# Reshaping a nanobody against a bacterial thioesterase

An exposed β-sheet poses an awkward chemical problem. On this bacterial thioesterase, the site mixes acidic, basic and nonpolar side chains on neighbouring strands. A binder has to cover the nonpolar surface while compensating the polar groups for the water it displaces.

Target sequence: MKAELRPGLTFSWQYTVPPKATVPRLYDDIPGCPEMPDVLATGYMVGIMECACLQMLREHLDWPREQSLGTLVSFSHLAPTPPGMTVTVKGQLVEVDGRRLRFELSAWDGEDKISEGVHERHLIDAGRFNEKVAAKAARQHKHA

Starting nanobody sequence: EVQLVESGGGLVQAGGSLRLSCVASGIAISDVIMAWYRQPPGNERDWVATISRRRISYADSVKGRFTVSRDNAKNTLYLQMNSLEPEDTATYYCWDLFSDIWGQGTLVTVSS

Structure prediction before any mutation:
């Protein structure tokens, strides 16, 4: 850990919504989705909120050896955002309980508040996690 | 425009209580993430507590002694401080996460 993770830490991150982030573009192979409005998909917005936390964690963890995994997302999606607009995410680390982290987050697209909620992450060792994933993948081949 | 005005600070004996107020305008406090911070003399600003729509989080140093609440009708955030100690002496600020707007602060002095 390069810098201490203490409750009360705040962060801000901006991300300009690319055309690929809209429902019809993300899910162009799912029936009905190409016909949906061309605005920021809720799932992509959740990813943006998660990535804001990751930008702060890169400054505090021994990256990439120390990593984190998302374990809970609970976000509203309050307003539509067309591609080309810049989303600002602001957050605060509000709890550190061993390896579990909890964040409060809010997002604004320059016109409207688009999201608010809580996110939880668990700190991990990347090497050990990758070994567990590889073992899981190997078990699938036993049944072929 | 967001504005935050703290009040209620003063001199208090150790073991005493104070309630701080933060009157907000330009935002509805029920819909935002807000926090209390404090800055002891000659030190950096320390986080005290955060309130969101459905959750309240406290710094370990104040848990059980301090309580955050709000009055949506008055658009006012409160910090109830009980069992005050000399190390609680600080200027206390309310803060809105998203606008990054701070109040001007209210001084709390706890004498031994």
């Amino acid at each position: 850990m390069k810098a201490e993770l203490r409750p009360g830490l705040t962060f801000s991150w901006q991300y300009t919504v690319p055309p690929k982030a809209t429902v019809p573009r993300l899910y162009d192979d799912i029936p009905g989705c190409p016909e949906m409005p061309d605005v920021l998909a809720t799932g992509y917005m959740v990813g943006i909120m998660e990535c804001a936390c990751l930008q702060m964690l890169r400054e505090h963890l021994d990256w990439p050896r120390e990593q984190s995994l998302g374990t809970l997302v609970s976000f509203s999606h309050l307003a539509p955002t067309p591609p080309g607009m810049t989303v600002t995410v602001k957050g605060q680390l509000v709890e550190v309980d061993g390896r579990r982290l909890r964040f409060e987050l809010s997002a604004w697209d320059g016109e409207d508040k688009i999201s608010e909620g809580v996110h939880e992450r668990h700190l991990i060792d990347a090497g050990r996690f990758n070994e567990k994933v590889a073992a899981k993948a190997a078990r699938q081949h036993k049944h072929a | 425009e967001v504005q935050l005005v703290e009040s209620g600070g003063g001199l208090v004996q150790a073991g005493g209580s104070l309630r701080l107020s933060c009157v907000a305008s330009g935002i509805a406090i029920s819909d935002v993430i807000m926090a209390w911070y404090r800055q002891p003399p000659g030190n950096e600003r320390d986080w005290v507590a955060t309130i969101s729509r459905r959750r309240i989080s406290y710094a370990d140093s104040v848990k059980g002694r301090f309580t955050v609440s709000r009055d949506n009708a008055k658009n006012t955030l409160y910090l109830q401080m009980n069992s005050l100690e000399p190390e609680d002496t600080a200027t206390y600020y309310c803060w809105d996460l998203f606008s990054d707007i701070w109040g001007q602060g209210t001084l709390v002095t706890v004498s031994s």

All structures and binding outcomes here were predicted by computer, and none came from an experiment. Each mutant was made from the best design so far, and the headings name replacements in the nanobody, whose binding loops are CDR1, CDR2 and CDR3. Numbering runs sequentially along each chain and follows no antibody scheme.

## Arginine 55 to aspartate

This CDR2 replacement was predicted to weaken binding and was set aside. Arg55 had formed a salt bridge with the target's Glu104 and rested against its Val118. Aspartate paired with the target's Arg102 instead, but brought a negative charge near Glu104. Repulsion and lost packing probably outweighed the new pairing.

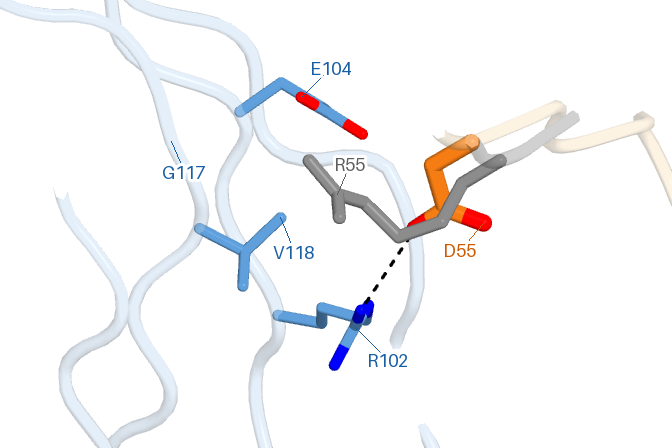
Arginine 55 to aspartate, with the old side chain in gray, the new one in orange, and target residues including Arg102, Glu104 and Val118 in blue. Throughout, dashed lines are the polar contacts of just the one model drawn; some don't hold up in repeat predictions, and the text doesn't count them.

## Serine 57 to arginine, serine 99 to aspartate and aspartate 100 to tyrosine

The modelled interaction became far weaker. Ser57 in CDR2 had lain against the target's Val94. In CDR3, Ser99 had made no lasting contact, and Asp100 had only grazed the target's Lys90. The mutant could not be placed reliably, so its contacts offered no explanation.

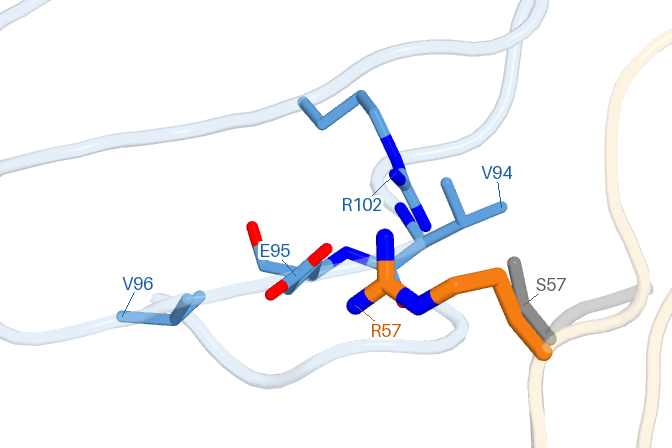
Serine 57 to arginine, overlaid on the earlier pose near the target's Val94, Glu95 and Arg102.

## Aspartate 31 to lysine and isoleucine 33 to serine

Together, these CDR1 replacements were predicted to weaken binding greatly. Asp31 had made a backbone hydrogen bond with the target's Lys113, while Ile33 had packed against its Glu104, Leu105 and Glu116. Small, polar serine may have lost that packing, but the mutant's position was uncertain and neither replacement was tested alone.

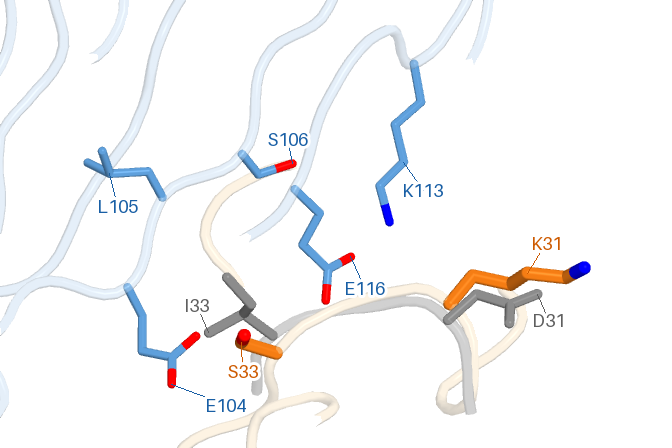
Isoleucine 33 to serine and aspartate 31 to lysine, overlaid on the earlier pose near the target's Glu104, Leu105, Lys113 and Glu116.

## Valine 32 to alanine and phenylalanine 98 to tyrosine

Predicted binding hardly changed, and the starting design stayed. In CDR1, alanine gave up only a glancing contact with the target's Lys113. In CDR3, tyrosine kept phenylalanine's backbone hydrogen bond to the target's Lys90 and its packing against Lys90 and Trp108. Contacts with the target's Thr88, Ser106 and Ala107 disappeared, apparently at little cost.

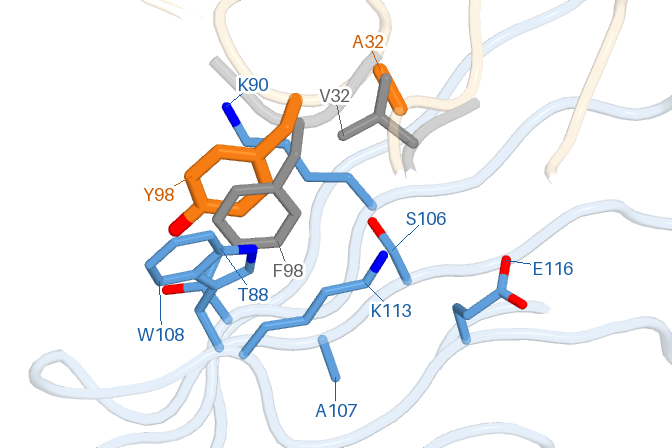
Phenylalanine 98 to tyrosine and valine 32 to alanine, with the target's Lys90, Trp108 and Lys113.

## Valine 32 to histidine and aspartate 100 to glutamate

This pair was predicted to strengthen binding greatly, giving a new best design so far. His32 lay against the target's Trp108, and Glu100 formed a salt bridge with its Lys90, where both old side chains had scarcely met the target. Histidine offers a flat ring, and glutamate reaches one carbon farther than aspartate. Either or both could explain the gain.

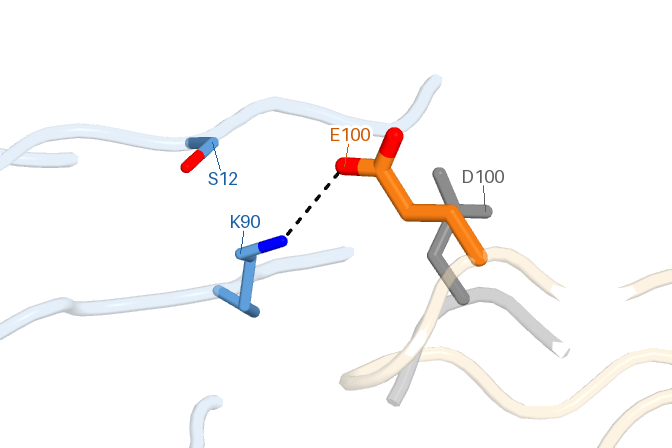
Aspartate 100 to glutamate, with the target's Ser12 and Lys90.

## Threonine 50 to lysine and phenylalanine 98 to histidine

A much weaker modelled interaction ruled this mutant out. Thr50 in CDR2 had hydrogen-bonded to the target's Gln92, and Phe98 had packed against its Thr88, Lys90 and Trp108. A long, charged lysine may not have fitted in threonine's place, but no dependable pose emerged to show the cause.

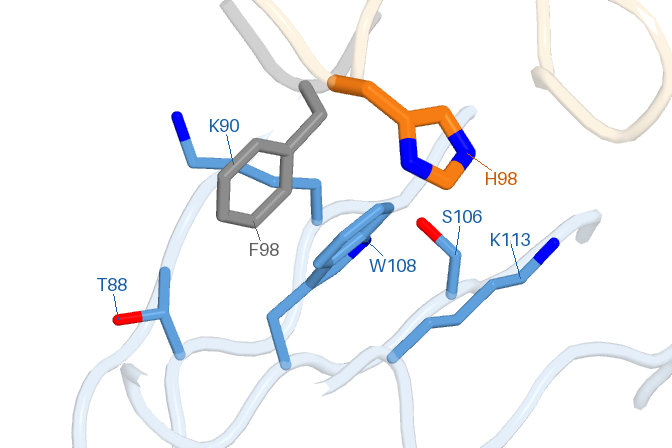
Phenylalanine 98 to histidine, overlaid on the earlier pose near the target's Thr88, Lys90 and Trp108.

## Serine 57 to arginine

On its own, this replacement was predicted to weaken binding. Arginine kept the contact with the target's Val94 and formed a salt bridge with its Glu104, but approached its positively charged Arg102. The nanobody's Ser52 also lost its hydrogen bond to Glu104. The salt bridge seemingly came at too high a price.

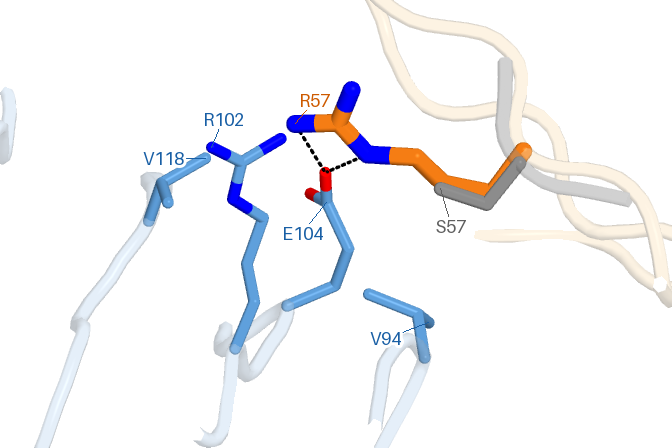
Serine 57 to arginine, with the target's Val94, Arg102 and Glu104.

## Serine 57 to tyrosine

With tyrosine here, the modelled interaction got stronger, and the replacement was carried forward. Serine had touched only the target's Val94, whereas tyrosine also lay against Glu95, Arg102 and Glu104 and hydrogen-bonded to Glu104. An uncharged ring plausibly suited this patch of mixed charges. Changes elsewhere may also have helped, including a new salt bridge from the nanobody's Arg53 to the target's Glu116.

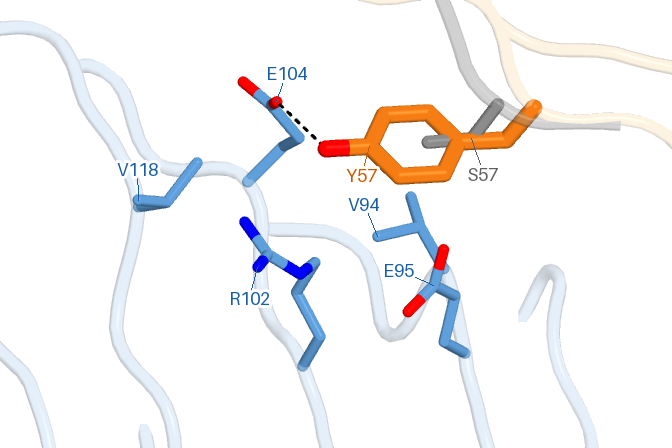
Serine 57 to tyrosine, with the target's Val94, Glu95, Arg102 and Glu104.

## Arginine 53 to serine, isoleucine 56 to threonine and phenylalanine 98 to histidine

These replacements were predicted to strengthen binding, and all three entered the best design so far. In CDR2, Ser53 exchanged arginine's salt bridge with the target's Glu116 for backbone and side-chain hydrogen bonds, removing a positive charge near the target's Lys113. Position 56 made no stable contact before or after.

His98 kept the backbone bond to the target's Lys90 and the packing against Trp108, and added a hydrogen bond to Trp108. The credit could not be divided, but histidine's acceptance here cast suspicion on lysine 50 in the earlier pair.

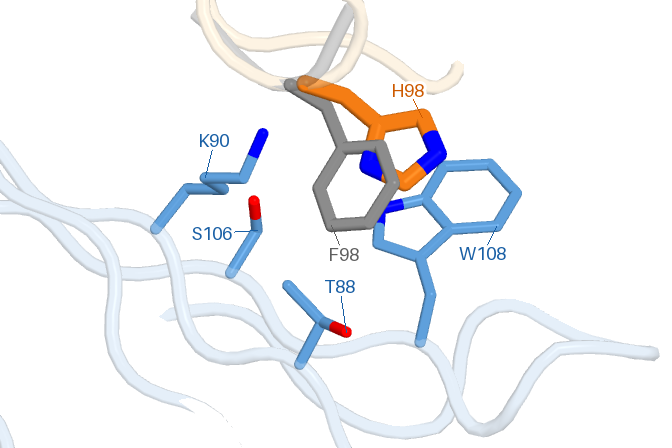
Phenylalanine 98 to histidine, with the target's Thr88, Lys90, Ser106 and Trp108.

## Aspartate 31 to arginine

Reversing this charge left predicted binding about the same, so aspartate stayed. Both residues made the same backbone hydrogen bond with the target's Lys113, which probably explains why the side chain mattered little. That tolerance also pointed toward serine 33 as the likelier problem in the earlier CDR1 pair.

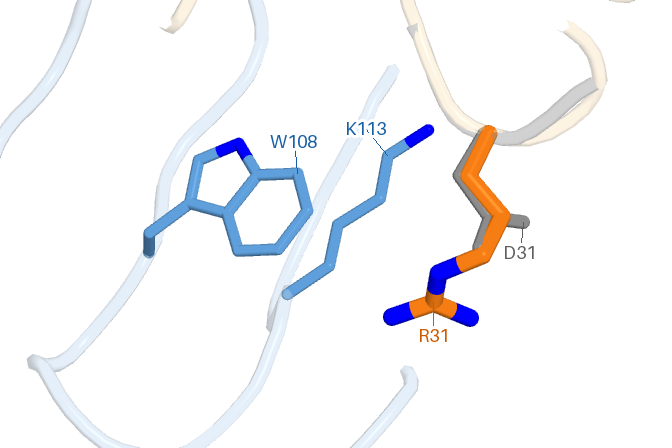
Aspartate 31 to arginine, with the target's Trp108 and Lys113.

## Serine 52 to glycine, serine 53 to alanine and arginine 55 to proline

The modelled interaction weakened sharply. This CDR2 mutant lost Ser52's hydrogen bond and Arg55's salt bridge to the target's Glu104, along with Ser53's hydrogen bonds to its Glu116. Depriving these carboxylates of partners was probably costly, and glycine and proline may also have altered the loop's shape.

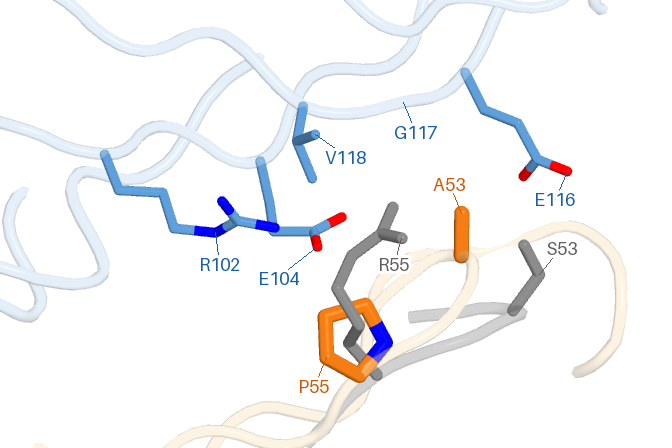
Arginine 55 to proline and serine 53 to alanine, with the target's Arg102, Glu104 and Glu116.

## Aspartate 31 to leucine, serine 52 to isoleucine and leucine 97 to isoleucine

This combination was predicted to weaken binding greatly. Leu31 kept the backbone bond, and Ile97 in CDR3 met the target's Thr10, Lys90 and Gly91 as leucine had. Ile52, however, replaced a hydrogen bond with nonpolar bulk against the target's Glu104 and Glu116, and the nanobody's Ser53 lost its bonds to Glu116. Position 52 was thus the likeliest cause, though not isolated.

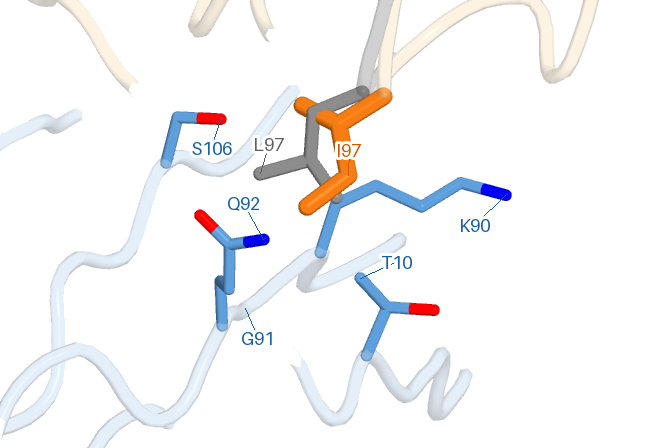
Leucine 97 to isoleucine, with the target's Thr10, Lys90 and Gly91.

## Serine 52 to tyrosine, tryptophan 95 to asparagine and leucine 97 to aspartate

Predicted binding was far weaker for this mutant. Tyr52 hydrogen-bonded to the target's Lys113 and Glu116, but the bonds made by the nanobody's Ser52 and Ser53 disappeared. In CDR3, Asn95 lost a faint contact with the target's Thr10, and Asp97 retained packing only against its Lys90. The new contacts apparently could not repay these losses.

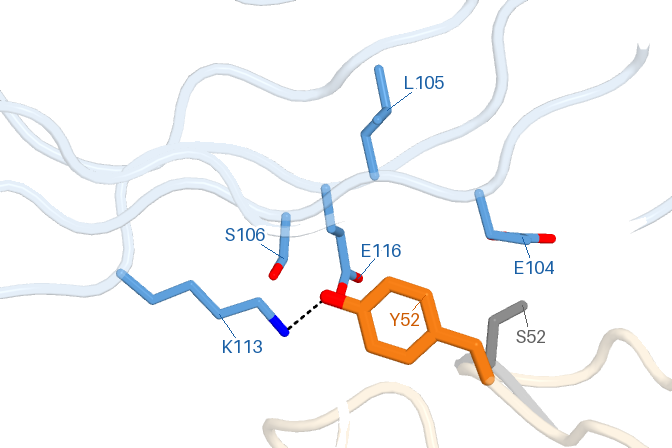
Serine 52 to tyrosine, with the target's Glu104, Ser106, Lys113 and Glu116.

## Leucine 97 to phenylalanine

Phenylalanine made the modelled interaction weaker. Leucine had fitted against the target's Thr10, Lys90 and Gly91, whereas the ring rested on its Gln92. Glycine has no side chain and can leave a hollow in a sheet, which may have suited leucine better than a broad, rigid ring.

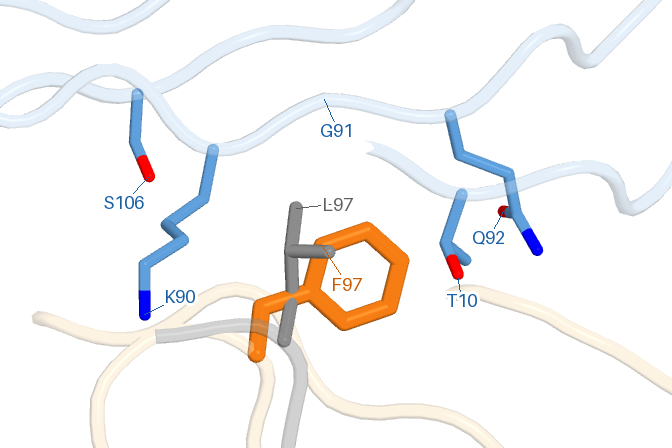
Leucine 97 to phenylalanine, with the target's Thr10, Lys90, Gly91 and Gln92.

## Serine 52 to aspartate, tyrosine 57 to aspartate and leucine 97 to glutamine

These replacements were predicted to weaken binding severely. Both aspartates sat near the target's Glu104, and Asp52 also approached its Glu116, making repulsion a likely contributor. Gln97 found hydrogen bonds to the target's Ser106 and the backbone of Glu104, but left Thr10 and Gly91. The nanobody's Glu100 also lost its salt bridge.

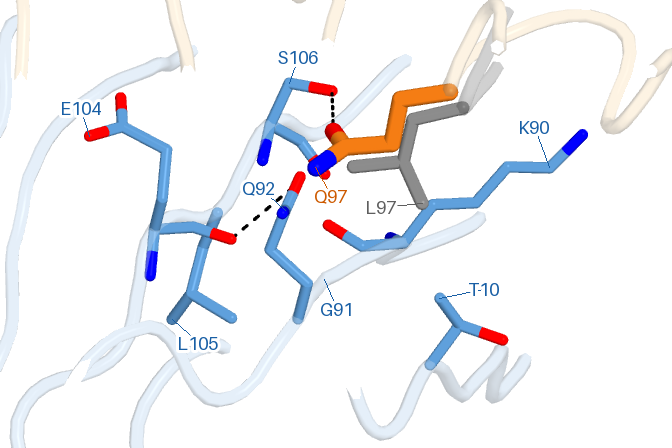
Leucine 97 to glutamine, with the target's Lys90, Glu104 and Ser106.

## Tyrosine 57 to alanine

The modelled interaction was essentially unchanged, and tyrosine was retained. Alanine touched only the target's Val94, but the nanobody's framework residue Trp47 regained packing against the target's Gln92 and Val94, and its Arg55 gained a salt bridge with the target's Glu116. These adjustments may have compensated. Despite the earlier gain with tyrosine, the ring seemed dispensable in this later design.

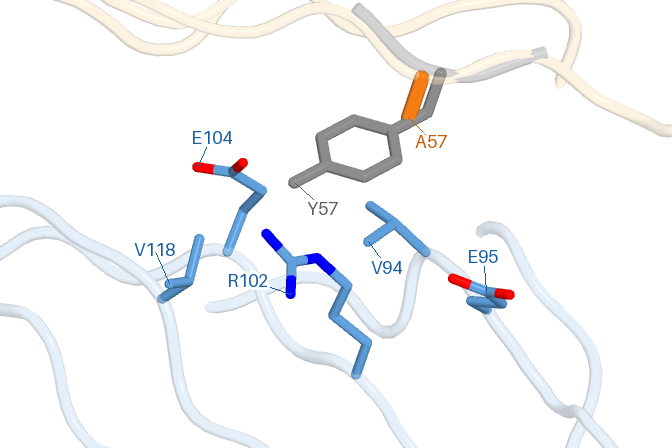
Tyrosine 57 to alanine, with the target's Val94, Glu95, Arg102 and Glu104.

## Threonine 50 to tyrosine

This single replacement was predicted to weaken binding greatly. Tyrosine packed against the target's Gln92, Val94 and Glu104 but lost threonine's hydrogen bond to Gln92. Meanwhile, the nanobody's Ile33 lost its packing against the target's Glu104, Leu105 and Glu116, suggesting that the large ring crowded out a neighbour.

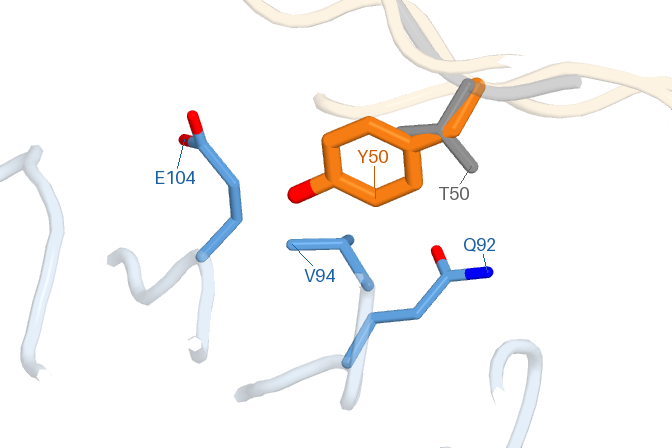
Threonine 50 to tyrosine, with the target's Gln92, Val94 and Glu104.

## Histidine 32 to arginine, isoleucine 33 to lysine and threonine 50 to arginine

The modelled interaction became much weaker, leaving the best design so far unchanged. Long, positive side chains replaced residues that had packed against the target's Trp108, Leu105 and Gln92, among others. Crowding and buried charge were plausible causes, but the pose was too uncertain to tell.

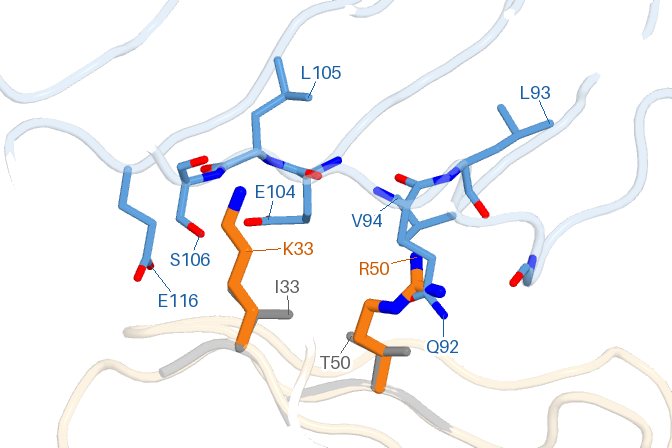
Isoleucine 33 to lysine and threonine 50 to arginine, overlaid on the earlier pose near the target's Gln92, Val94, Glu104 and Leu105.

## The final design

The best design overall combined valine 32 to histidine, arginine 53 to serine, isoleucine 56 to threonine, serine 57 to tyrosine, phenylalanine 98 to histidine and aspartate 100 to glutamate. It was predicted to bind far more strongly than the starting nanobody, with a confidently modelled interface.

Final sequence: EVQLVESGGGLVQAGGSLRLSCVASGIAISDHIMAWYRQPPGNERDWVATISSRRTYYADSVKGRFTVSRDNAKNTLYLQMNSLEPEDTATYYCWDLHSEIWGQGTLVTVSS

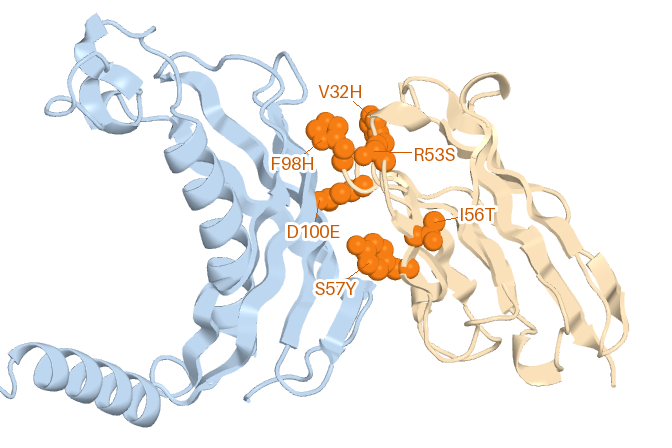
The final complex, with the target in pale blue, the nanobody in pale orange and the side chains that differ from the start as orange spheres.

## What this target wants from a binder

The predictions favored small hydrogen-bonding side chains at nanobody positions 50, 52 and 53, facing the target's Gln92, Glu104 and Glu116 respectively, with arginine at 55 pairing with Glu104. They favored aliphatic packing from Ile33 near the target's Leu105 and from Leu97 over its Gly91. The nanobody's Tyr37 and Trp47 contacted the target around Gly8, but were never varied.

His32 against the target's Trp108 and Glu100 beside its Lys90 were favored as a pair. Nanobody position 98 accepted several aromatic rings, position 57 accepted tyrosine or alanine, and position 31 tolerated charge reversal.

The predictions argued against acidic side chains near the target's Glu104 and, in the nanobody, against arginine at 57, bulk at 50 and phenylalanine at 97. Less directly, combined mutants argued against large residues at 52 and polar or charged ones at 33. New contacts seldom improved predicted binding when they cost the hydrogen bonds made by Thr50, Ser52 or Ser53.